The target was the flagellar protein FliL from Gammaproteobacteria.

Target sequence: MKIPFILLLALLSTTSVKAADYAYFGFEPSIVTNYVAVKKKMGYVRLTVELMIEDSSNYDVVEHHSPLLRDAIIDIIGQQPEAKVRSINGRHEIQRLCEERVKQLLEQETGKPLIKKLLFTQWLDN

Starting antibody Fv, with heavy (H:) and light (L:) chains each numbered sequentially: VH: QVQLVQSGAEVKKPGSSVKVSCKASGYTFTGFQMHWVRQAPGQGLEWIGYINPLTGGTEYNQKFKDKATITADESTNTAYMELSSLRSEDTAVYYCARFNLYFAYWGQGTLVTVSS VL: DIQMTQSPSTLSASVGDRVTITCSASSSVEFLHWYQQKPGKAPKLLIYTAEVLKSGVPARFSGSGSGTEFTLTISSLQPDDFATYYCHQTDDDPLTFGQGTKVEVK

In silico complex, binder last:
């Protein structure tokens, strides 16, 4: 870097920003759960969920807790009305609820939320 | 914390009826179907049917459609199963279970004994 | 109706043994679950959708299979694992269970 860029980077480094080493944990197999449907037959959704892990050294810890996290995601989606499950805005709300809950559970188990984002990378409703 | 608490054991005479209750707590009652499963003494598990508490809709195993009537009371978060025209072969433990593609949460079971 | 057949009906084993229980469906199923039951208690979910471990279930339990053939495996049997095991399908009404496999002390 040039001298003026070194001075600028020194000022940025005083903000305590360091390069993040993210890892992604995908739930395998994909998550399948029902939702609240008005029809006789049960409605279900199949989705691919990934967790963006803030520090890649936490991958094994997140993986260790994945049954707890999967159960929580399933419980949230299972209580959702069909209209929310089938709408784009509804899915965004469900994503936020799942992300918040996963962070909360990881904080309860490990002392830190460990993830930055929860992502729905595929959503197939029947 | 999800809990399903069932009514106590019943001893009944042939030809009578019984109504078993299942009180749910720790979740949104209308968010999940409530299913009923029976287990005769020394036997396996047998699915009876369910109610969707949101709509009141029911489905029954054909074997039990003339035996069991499943209802729900949203105001008390309670599901019910009534067994009619009881016979000795209706002696079993009856479970309620919350359905979300599988049964993760079960009531403790209600023993119904039918004897003269 | 989808018939579920477990094998064996009874299995004698010792602590530390690898235990395998099979479940056959009369037609292809996607939603196959495994439960453990001890006398006087409600069934406990162990594995759902063939291979997913329920939260709080020990890692020595695993499930595998697809289509019509499924297995529950206990990698190293513990004293707490002597119980009856049931498979269960939720693809189609009526929901059906296998007849059960009793795992008992050798």
């Amino acid at each position: 870097m040039k001298i003026p860029f070194i001075l600028l980077l020194a000022l940025l480094s005083t903000t305590s920003v360091k390069a993040a080493d993210y890892a992604y944990f995908g739930f395998e197999p994909s998550i399948v759960t029902n939702y609240v449907a008005v029809k006789k037959k049960m409605g279900y959704v199949r989705l691919t969920v990934e967790l963006m892990i803030e520090d890649s050294s936490n991958y094994d810890v997140v993986e260790h807790h994945s049954p707890l996290l999967r159960d929580a995601i399933i419980d949230i989606i299972g209580q959702q009305p069909e209209a929310k499950v089938r709408s784009i805005n509804g899915r965004h709300e469900i994503q936020r609820l799942c992300e918040e809950r996963v962070k909360q559970l990881l904080e309860q188990e490990t002392g830190k939320p460990l993830i930055k984002k929860l992502l729905f990378t595929q959503w197939l409703d029947n | 914390q999800v809990q399903l608490v069932q009514s106590g054991a019943e001893v009944k005479k042939p030809g009578s009826s019984v109504k078993v209750s299942c009180k749910a707590s720790g979740y949104t009652f209308t968010g999940f179907q409530m299913h009923w499963v029976r287990q005769a003494p020394g036997q396996g598990l047998e699915w009876i049917g369910y109610i969707n508490p949101l709509t009141g809709g029911t489905e029954y195993n054909q074997k039990f459609k003339d035996k069991a009537t499943i209802t729900a009371d949203e105001s008390t978060n309670t599901a019910y199963m009534e067994l009619s025209s009881l016979r000795s072969e209706d002696t079993a433990v009856y479970y309620c279970a919350r359905f979300n593609l599988y049964f993760a949460y079960w009531g403790q079971g209600t023993l119904v004994t039918v004897s003269s | 109706d989808i018939q579920m057949t477990q094998s064996p009906s009874t299995l004698s084993a010792s602590v530390g043994d690898r235990v395998t229980i099979t479940c056959s469906a009369s037609s292809s199923v996607e939603f196959l679950h495994w439960y453990q039951q001890k006398p006087g208690k409600a069934p406990k979910l162990l594995i759902y959708t063939a291979e997913v471990l329920k939260s709080g279930v020990p890692a020595r339990f695993s499930g595998s299979g697809s289509g019509t053939e499924f297995t529950l495996t206990i990698s190293s049997l513990q004293p707490d694992d002597f119980a009856t095991y049931y498979c269960h399908q939720t693809d189609d009404d009526p929901l059906t269970f296998g007849q059960g496999t009793k795992v008992e002390v050798k």

All structures and binding effects described here were predicted by computation, not observed in experiments.

## Variant 1

The first substitutions were H:Glu59Tyr and L:Tyr48Met. H:Glu59 had formed a salt bridge with target Lys40, while framework residue L:Tyr48 lay against target Arg70 and Ile74 and hydrogen-bonded to Asp71. The thing to know about this pair is that it greatly weakened the predicted interaction. No reliable binding pose emerged, so neither substitution could be blamed individually, although losing a charge pair and a hydroxyl group together was plausibly costly.

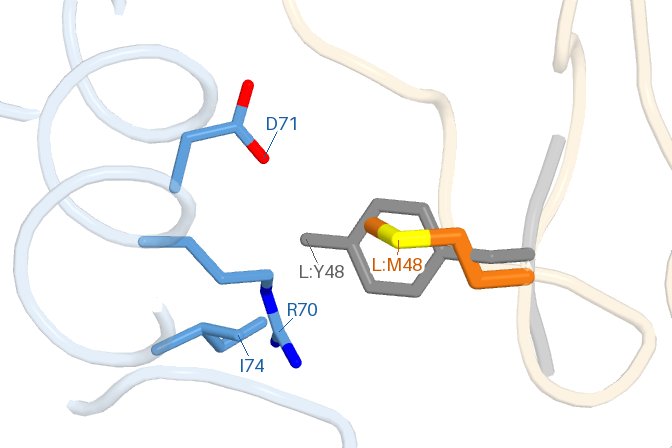
L:Tyr48Met beside target Arg70, Asp71 and Ile74, with the old side chain gray, the new one orange and target residues blue. Throughout, dashed lines are the polar contacts of just the one model drawn; the description keeps to bonds found in a majority of the models.

## Variant 2

L:Glu30Asp and L:Phe31Tyr altered CDR-L1, where the glutamate paired with target Arg46 and the phenylalanine contacted Val32 and Tyr44. This variant was predicted to bind far less strongly. The shorter aspartate apparently could not reach Arg46, and the tyrosine retained only Val32.

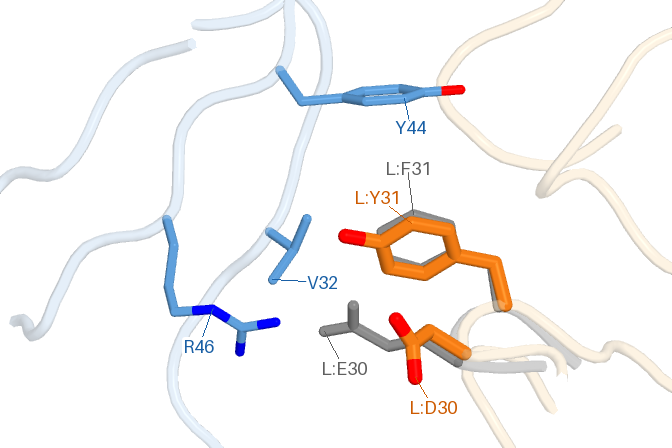
L:Glu30Asp and L:Phe31Tyr near target Val32, Tyr44 and Arg46.

## Variant 3

H:Gly31Asn replaced a CDR-H1 residue that only grazed target Val36, Gly78 and Gln79, and H:Leu101Ile replaced a CDR-H3 residue resting on Val32 and Thr33. In terms of predicted binding, the pair made the binder superior to the parent sequence, and both were retained.

H:Asn31 contacted Val36 and hydrogen-bonded to Gln79, which lost its bond to H:Thr28. H:Ile101 added packing and a backbone hydrogen bond with target Asn34. Either closer fit could have supplied the gain.

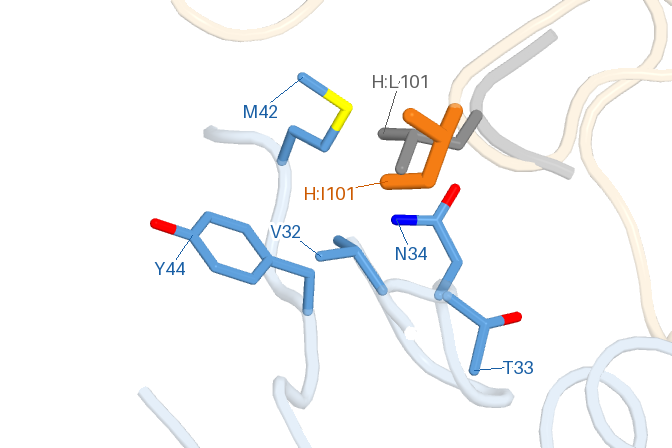
H:Leu101Ile near target Val32, Thr33 and Asn34.

## Variant 4

H:Thr28Asn changed a residue now only brushing target Gln79, while L:Phe31Trp enlarged the ring on Val32 and Tyr44. In this variant, the binder's predicted hold was weaker. Both new residues kept the old contacts, but H:Ile101 lost Asn34, perhaps because the bulky indole disturbed the packing around their shared partner, Val32.

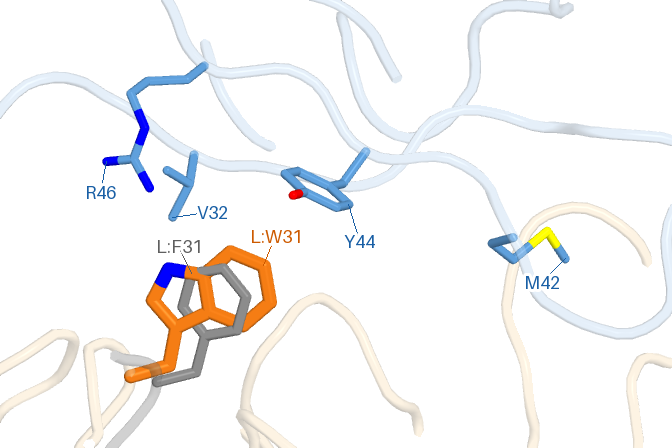
L:Phe31Trp near target Val32 and Tyr44.

## Variant 5

H:Asn100Thr and H:Tyr102Phe both lay in CDR-H3. The asparagine had hydrogen-bonded to target Thr33 and the Asn34 backbone, whereas the tyrosine scarcely met Ile74. The variant was predicted to bind much worse. H:Phe102 settled against Ile74, but H:Thr100 kept only a bond from its backbone to Asn34. The amide's hydrogen bonds to this target strand seemed to matter more than added hydrophobic contact.

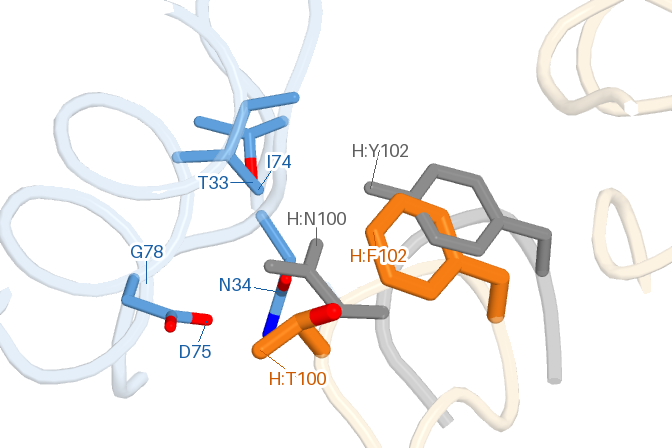
H:Asn100Thr and H:Tyr102Phe near target Thr33, Asn34 and Ile74.

## Variant 6

H:Gln33Met replaced a CDR-H1 residue with no persistent contact in the parent sequence, and L:Glu51Ser shortened a CDR-L2 residue lying on target Pro29. The notable thing about this pair was that it greatly strengthened the predicted interaction, and it entered the parent sequence.

H:Met33 and H:Tyr50 now packed against target Lys41, H:Asn31 and H:Phe32 took over contact with Asn34 from H:Ile101, and L:Ser51 largely withdrew from Pro29. Flexible, nonpolar methionine may have suited the lysine's hydrocarbon stem, though removing the glutamate could also have helped.

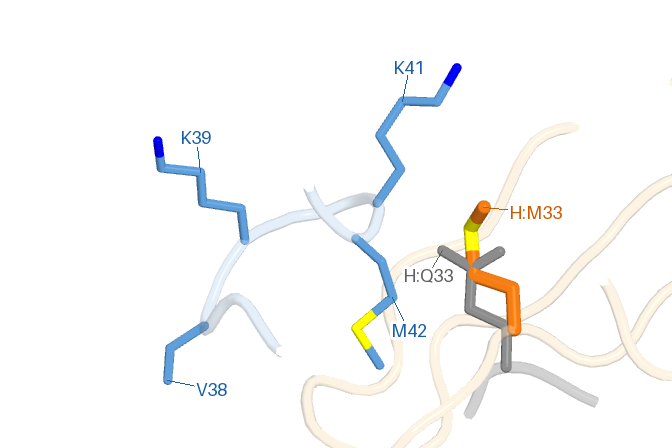
H:Gln33Met near target Lys41 and Met42.

## Variant 7

H:Tyr50Ser removed a CDR-H2 ring from target Lys41. L:Ser55Gly trimmed a CDR-L2 residue that touched target Pro67 and Asp71 and bonded to the latter through its backbone. This variant was expected to bind about as strongly, and the parent sequence was kept. Glycine preserved the backbone bond. H:Ser50 lost contact, but H:Glu59 packed against Lys41 and L:Asp93 formed a salt bridge with it, possibly compensating.

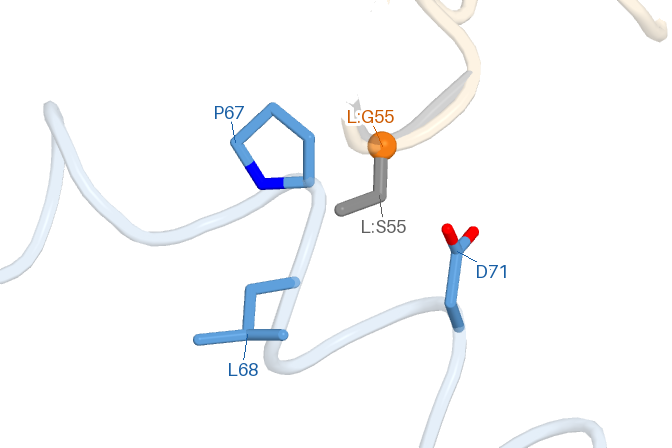
L:Ser55Gly near target Pro67 and Asp71.

## Variant 8

H:Phe32Asn removed a CDR-H1 ring from target Asn34, Gly78 and Gln79, while H:Asn100Gln lengthened the amide bonded to Thr33 and Asn34. In computed binding, these substitutions left the design far inferior to the parent sequence. H:Asn32 bonded to Gln79, and H:Gln100 kept Thr33 but reached to Ile74 instead of Asn34. The new hydrogen bonds apparently could not replace the lost ring packing and hold on Asn34.

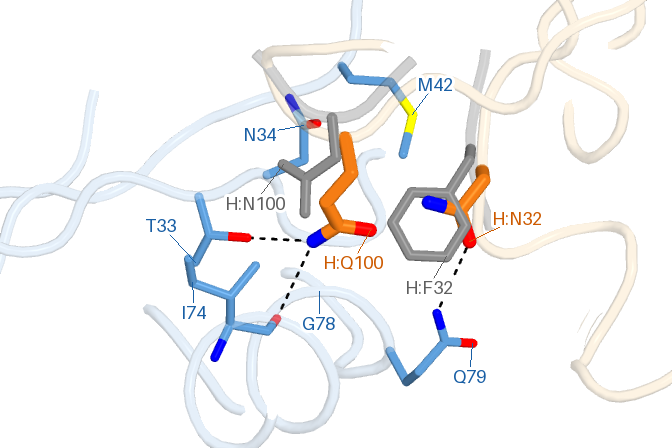
H:Phe32Asn and H:Asn100Gln near target Thr33, Asn34, Ile74 and Gln79.

## Variant 9

H:Asn31Gly reverted a residue touching target Asn34, Val36 and Gln79. H:Asn52Met replaced a CDR-H2 amide that bonded to the backbone of target Ala37 and Lys39 and touched Met42. The binder's modelled hold became much weaker. Glycine made only glancing contact, and methionine lay against Lys39 and Lys40 without hydrogen bonds. Packing on Lys41 also vanished, suggesting a poorer fit along this target loop.

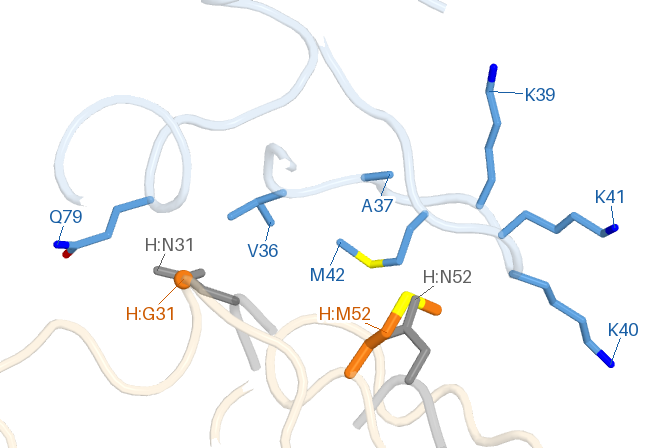
H:Asn31Gly and H:Asn52Met near target Val36, Ala37, Lys39 and Lys40.

## Variant 10

H:Asn100Tyr and H:Tyr102Lys again changed the amide bonded to target Thr33 and Asn34 and the ring grazing Ile74. The variant was expected to bind far worse. No dependable pose was obtained to explain this, but the result fitted a need for asparagine at H:100.

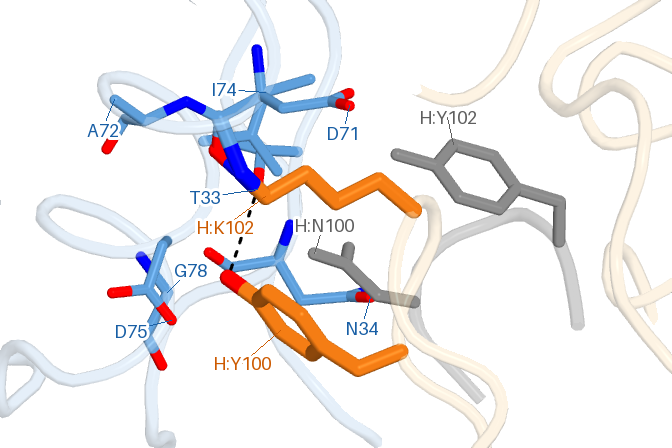
H:Asn100Tyr and H:Tyr102Lys near target Thr33, Asn34 and Ile74.

## Variant 11

H:Gly57Tyr added a ring where CDR-H2 hardly touched target Lys40, and L:Val52Ala shrank a CDR-L2 side chain on Pro29 and Arg70. The main point about this pair was that it strengthened the predicted interaction, so both were carried forward.

H:Tyr57 took over packing on Lys40 from H:Glu59, while L:Ala52 kept valine's contacts. L:Leu53 also reached target Pro67, and L:Asp93 paired with Lys41. A ring along the lysine's stem and a closer approach by CDR-L2 were both plausible contributors.

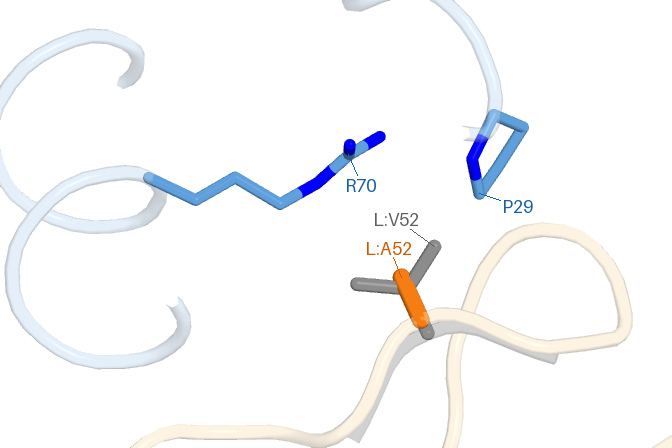
L:Val52Ala near target Pro29 and Arg70.

## Variant 12

H:Phe99Leu changed a CDR-H3 residue lacking stable contact, and L:Ser55Asn enlarged the serine on target Pro67 and Asp71. This variant was predicted to bind less strongly. L:Asn55 traded Asp71 for Leu68, and H:Leu99 gained a backbone bond to target Asn34 as H:Asn31 and H:Phe32 lost that partner. The exchanges were apparently unfavorable overall.

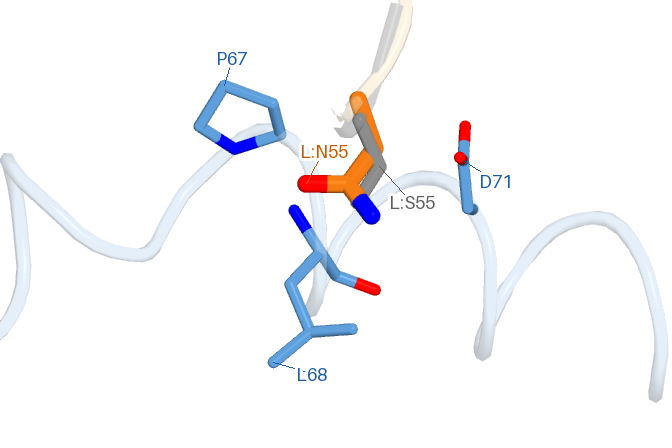
L:Ser55Asn near target Pro67, Leu68 and Asp71.

## Variant 13

H:Phe32Asn again removed the ring from target Asn34, Gly78 and Gln79, now alongside L:Pro94Asp at a CDR-L3 position without lasting contact. In modelled binding, the variant was inferior to the parent sequence. H:Asn32 only skimmed target Met42, and L:Asp94 found no partner. Lost aromatic packing was the likelier cause, although replacing proline might have loosened its loop.

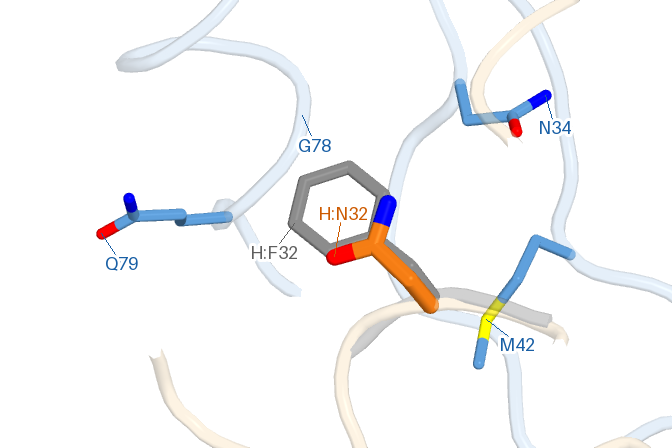
H:Phe32Asn near target Asn34, Met42, Gly78 and Gln79.

## Variant 14

H:Met33Trp and L:Ser55Phe enlarged the residues contacting target Lys41 and the Pro67–Asp71 region, respectively. The binder's computed hold was much weaker. The rings kept those contacts and added Met42 and Leu68, but H:Asn31 and H:Asn52 lost hydrogen bonds to target Asn34 and Lys39. The extra bulk may have displaced these neighbors.

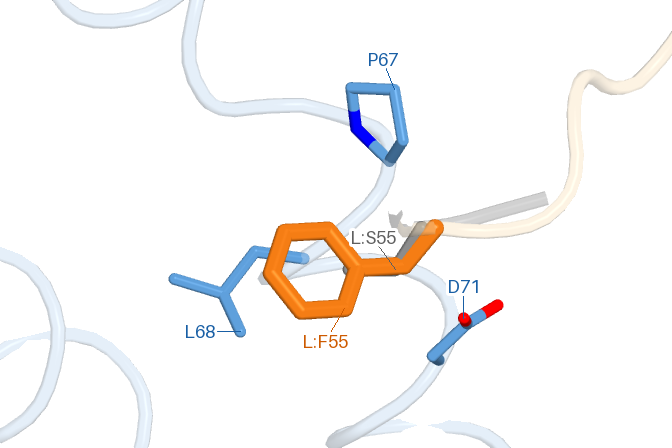
L:Ser55Phe near target Pro67, Leu68 and Asp71.

## Variant 15

H:Met33Ala shortened the side chain on target Lys41, and H:Leu54Ile reshaped a CDR-H2 residue on Val38. The variant was predicted to bind worse. Isoleucine retained Val38, whereas alanine lost Lys41 and merely brushed Met42, suggesting that H:33 needed methionine's reach.

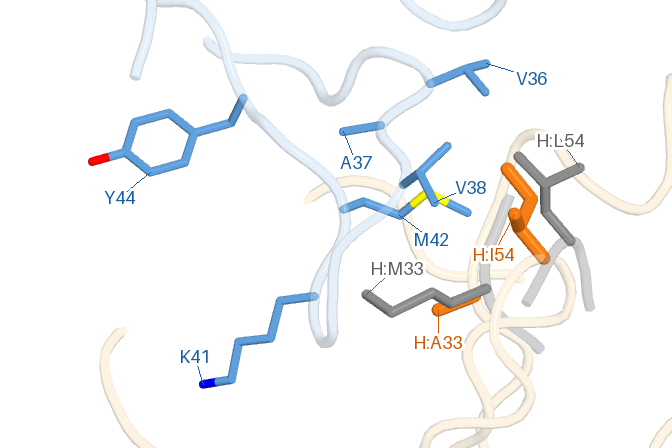
H:Met33Ala and H:Leu54Ile near target Val38, Lys41 and Met42.

## Variant 16

H:Phe32Tyr added a hydroxyl to the ring on target Asn34, Gly78 and Gln79, while L:Glu30Leu removed the charge paired with Arg46. The point to note about this pair was that it weakened the predicted interaction. Tyrosine preserved the ring's contacts, but leucine hardly reached Arg46, which implicated the lost salt bridge.

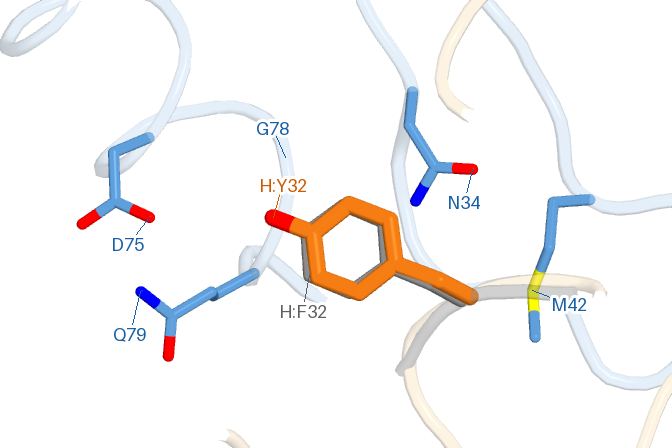
H:Phe32Tyr near target Asn34, Gly78 and Gln79.

## What FliL favored

The best design was variant 11, which combined H:Gly31Asn, H:Gln33Met, H:Gly57Tyr, H:Leu101Ile, L:Glu51Ser and L:Val52Ala and was predicted to bind far better than the starting antibody.

Final sequence: VH: QVQLVQSGAEVKKPGSSVKVSCKASGYTFTNFMMHWVRQAPGQGLEWIGYINPLTGYTEYNQKFKDKATITADESTNTAYMELSSLRSEDTAVYYCARFNIYFAYWGQGTLVTVSS VL: DIQMTQSPSTLSASVGDRVTITCSASSSVEFLHWYQQKPGKAPKLLIYTASALKSGVPARFSGSGSGTEFTLTISSLQPDDFATYYCHQTDDDPLTFGQGTKVEVK

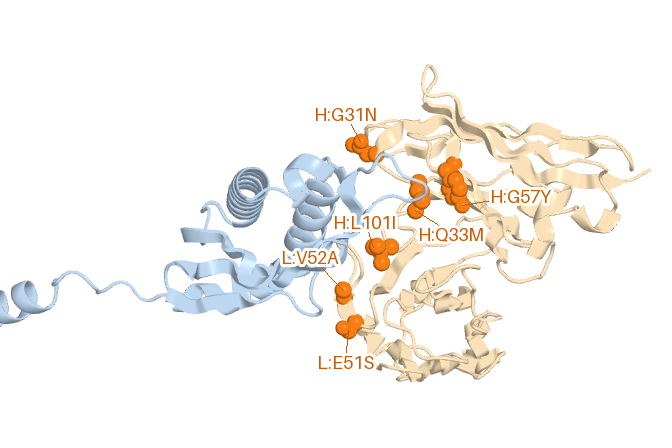
The final complex, with the target pale blue, the binder pale orange and side chains differing from the start shown as orange spheres.

Because substitutions came in pairs, individual preferences remained inferences. Around target Val32–Val36, the predictions favored asparagine at H:100 and H:31 for hydrogen bonding, an aromatic ring at H:32, and hydrophobic H:Ile101 and L:Phe31. Along the target's lysine-rich loop, they favored H:Asn52 bonding to the backbone, with H:Met33 and H:Tyr57 against Lys41 and Lys40. Target Arg46 was best served by the charge and length of L:Glu30, and the Pro67–Ile74 helix by L:Tyr48, the L:Lys54 salt bridge to Asp71, and small residues at L:52 and L:55.

The predictions disfavored replacing H:Asn100, losing the ring at H:32, shortening or neutralizing L:Glu30, enlarging L:31 or L:55, and making H:33 either very small or very bulky.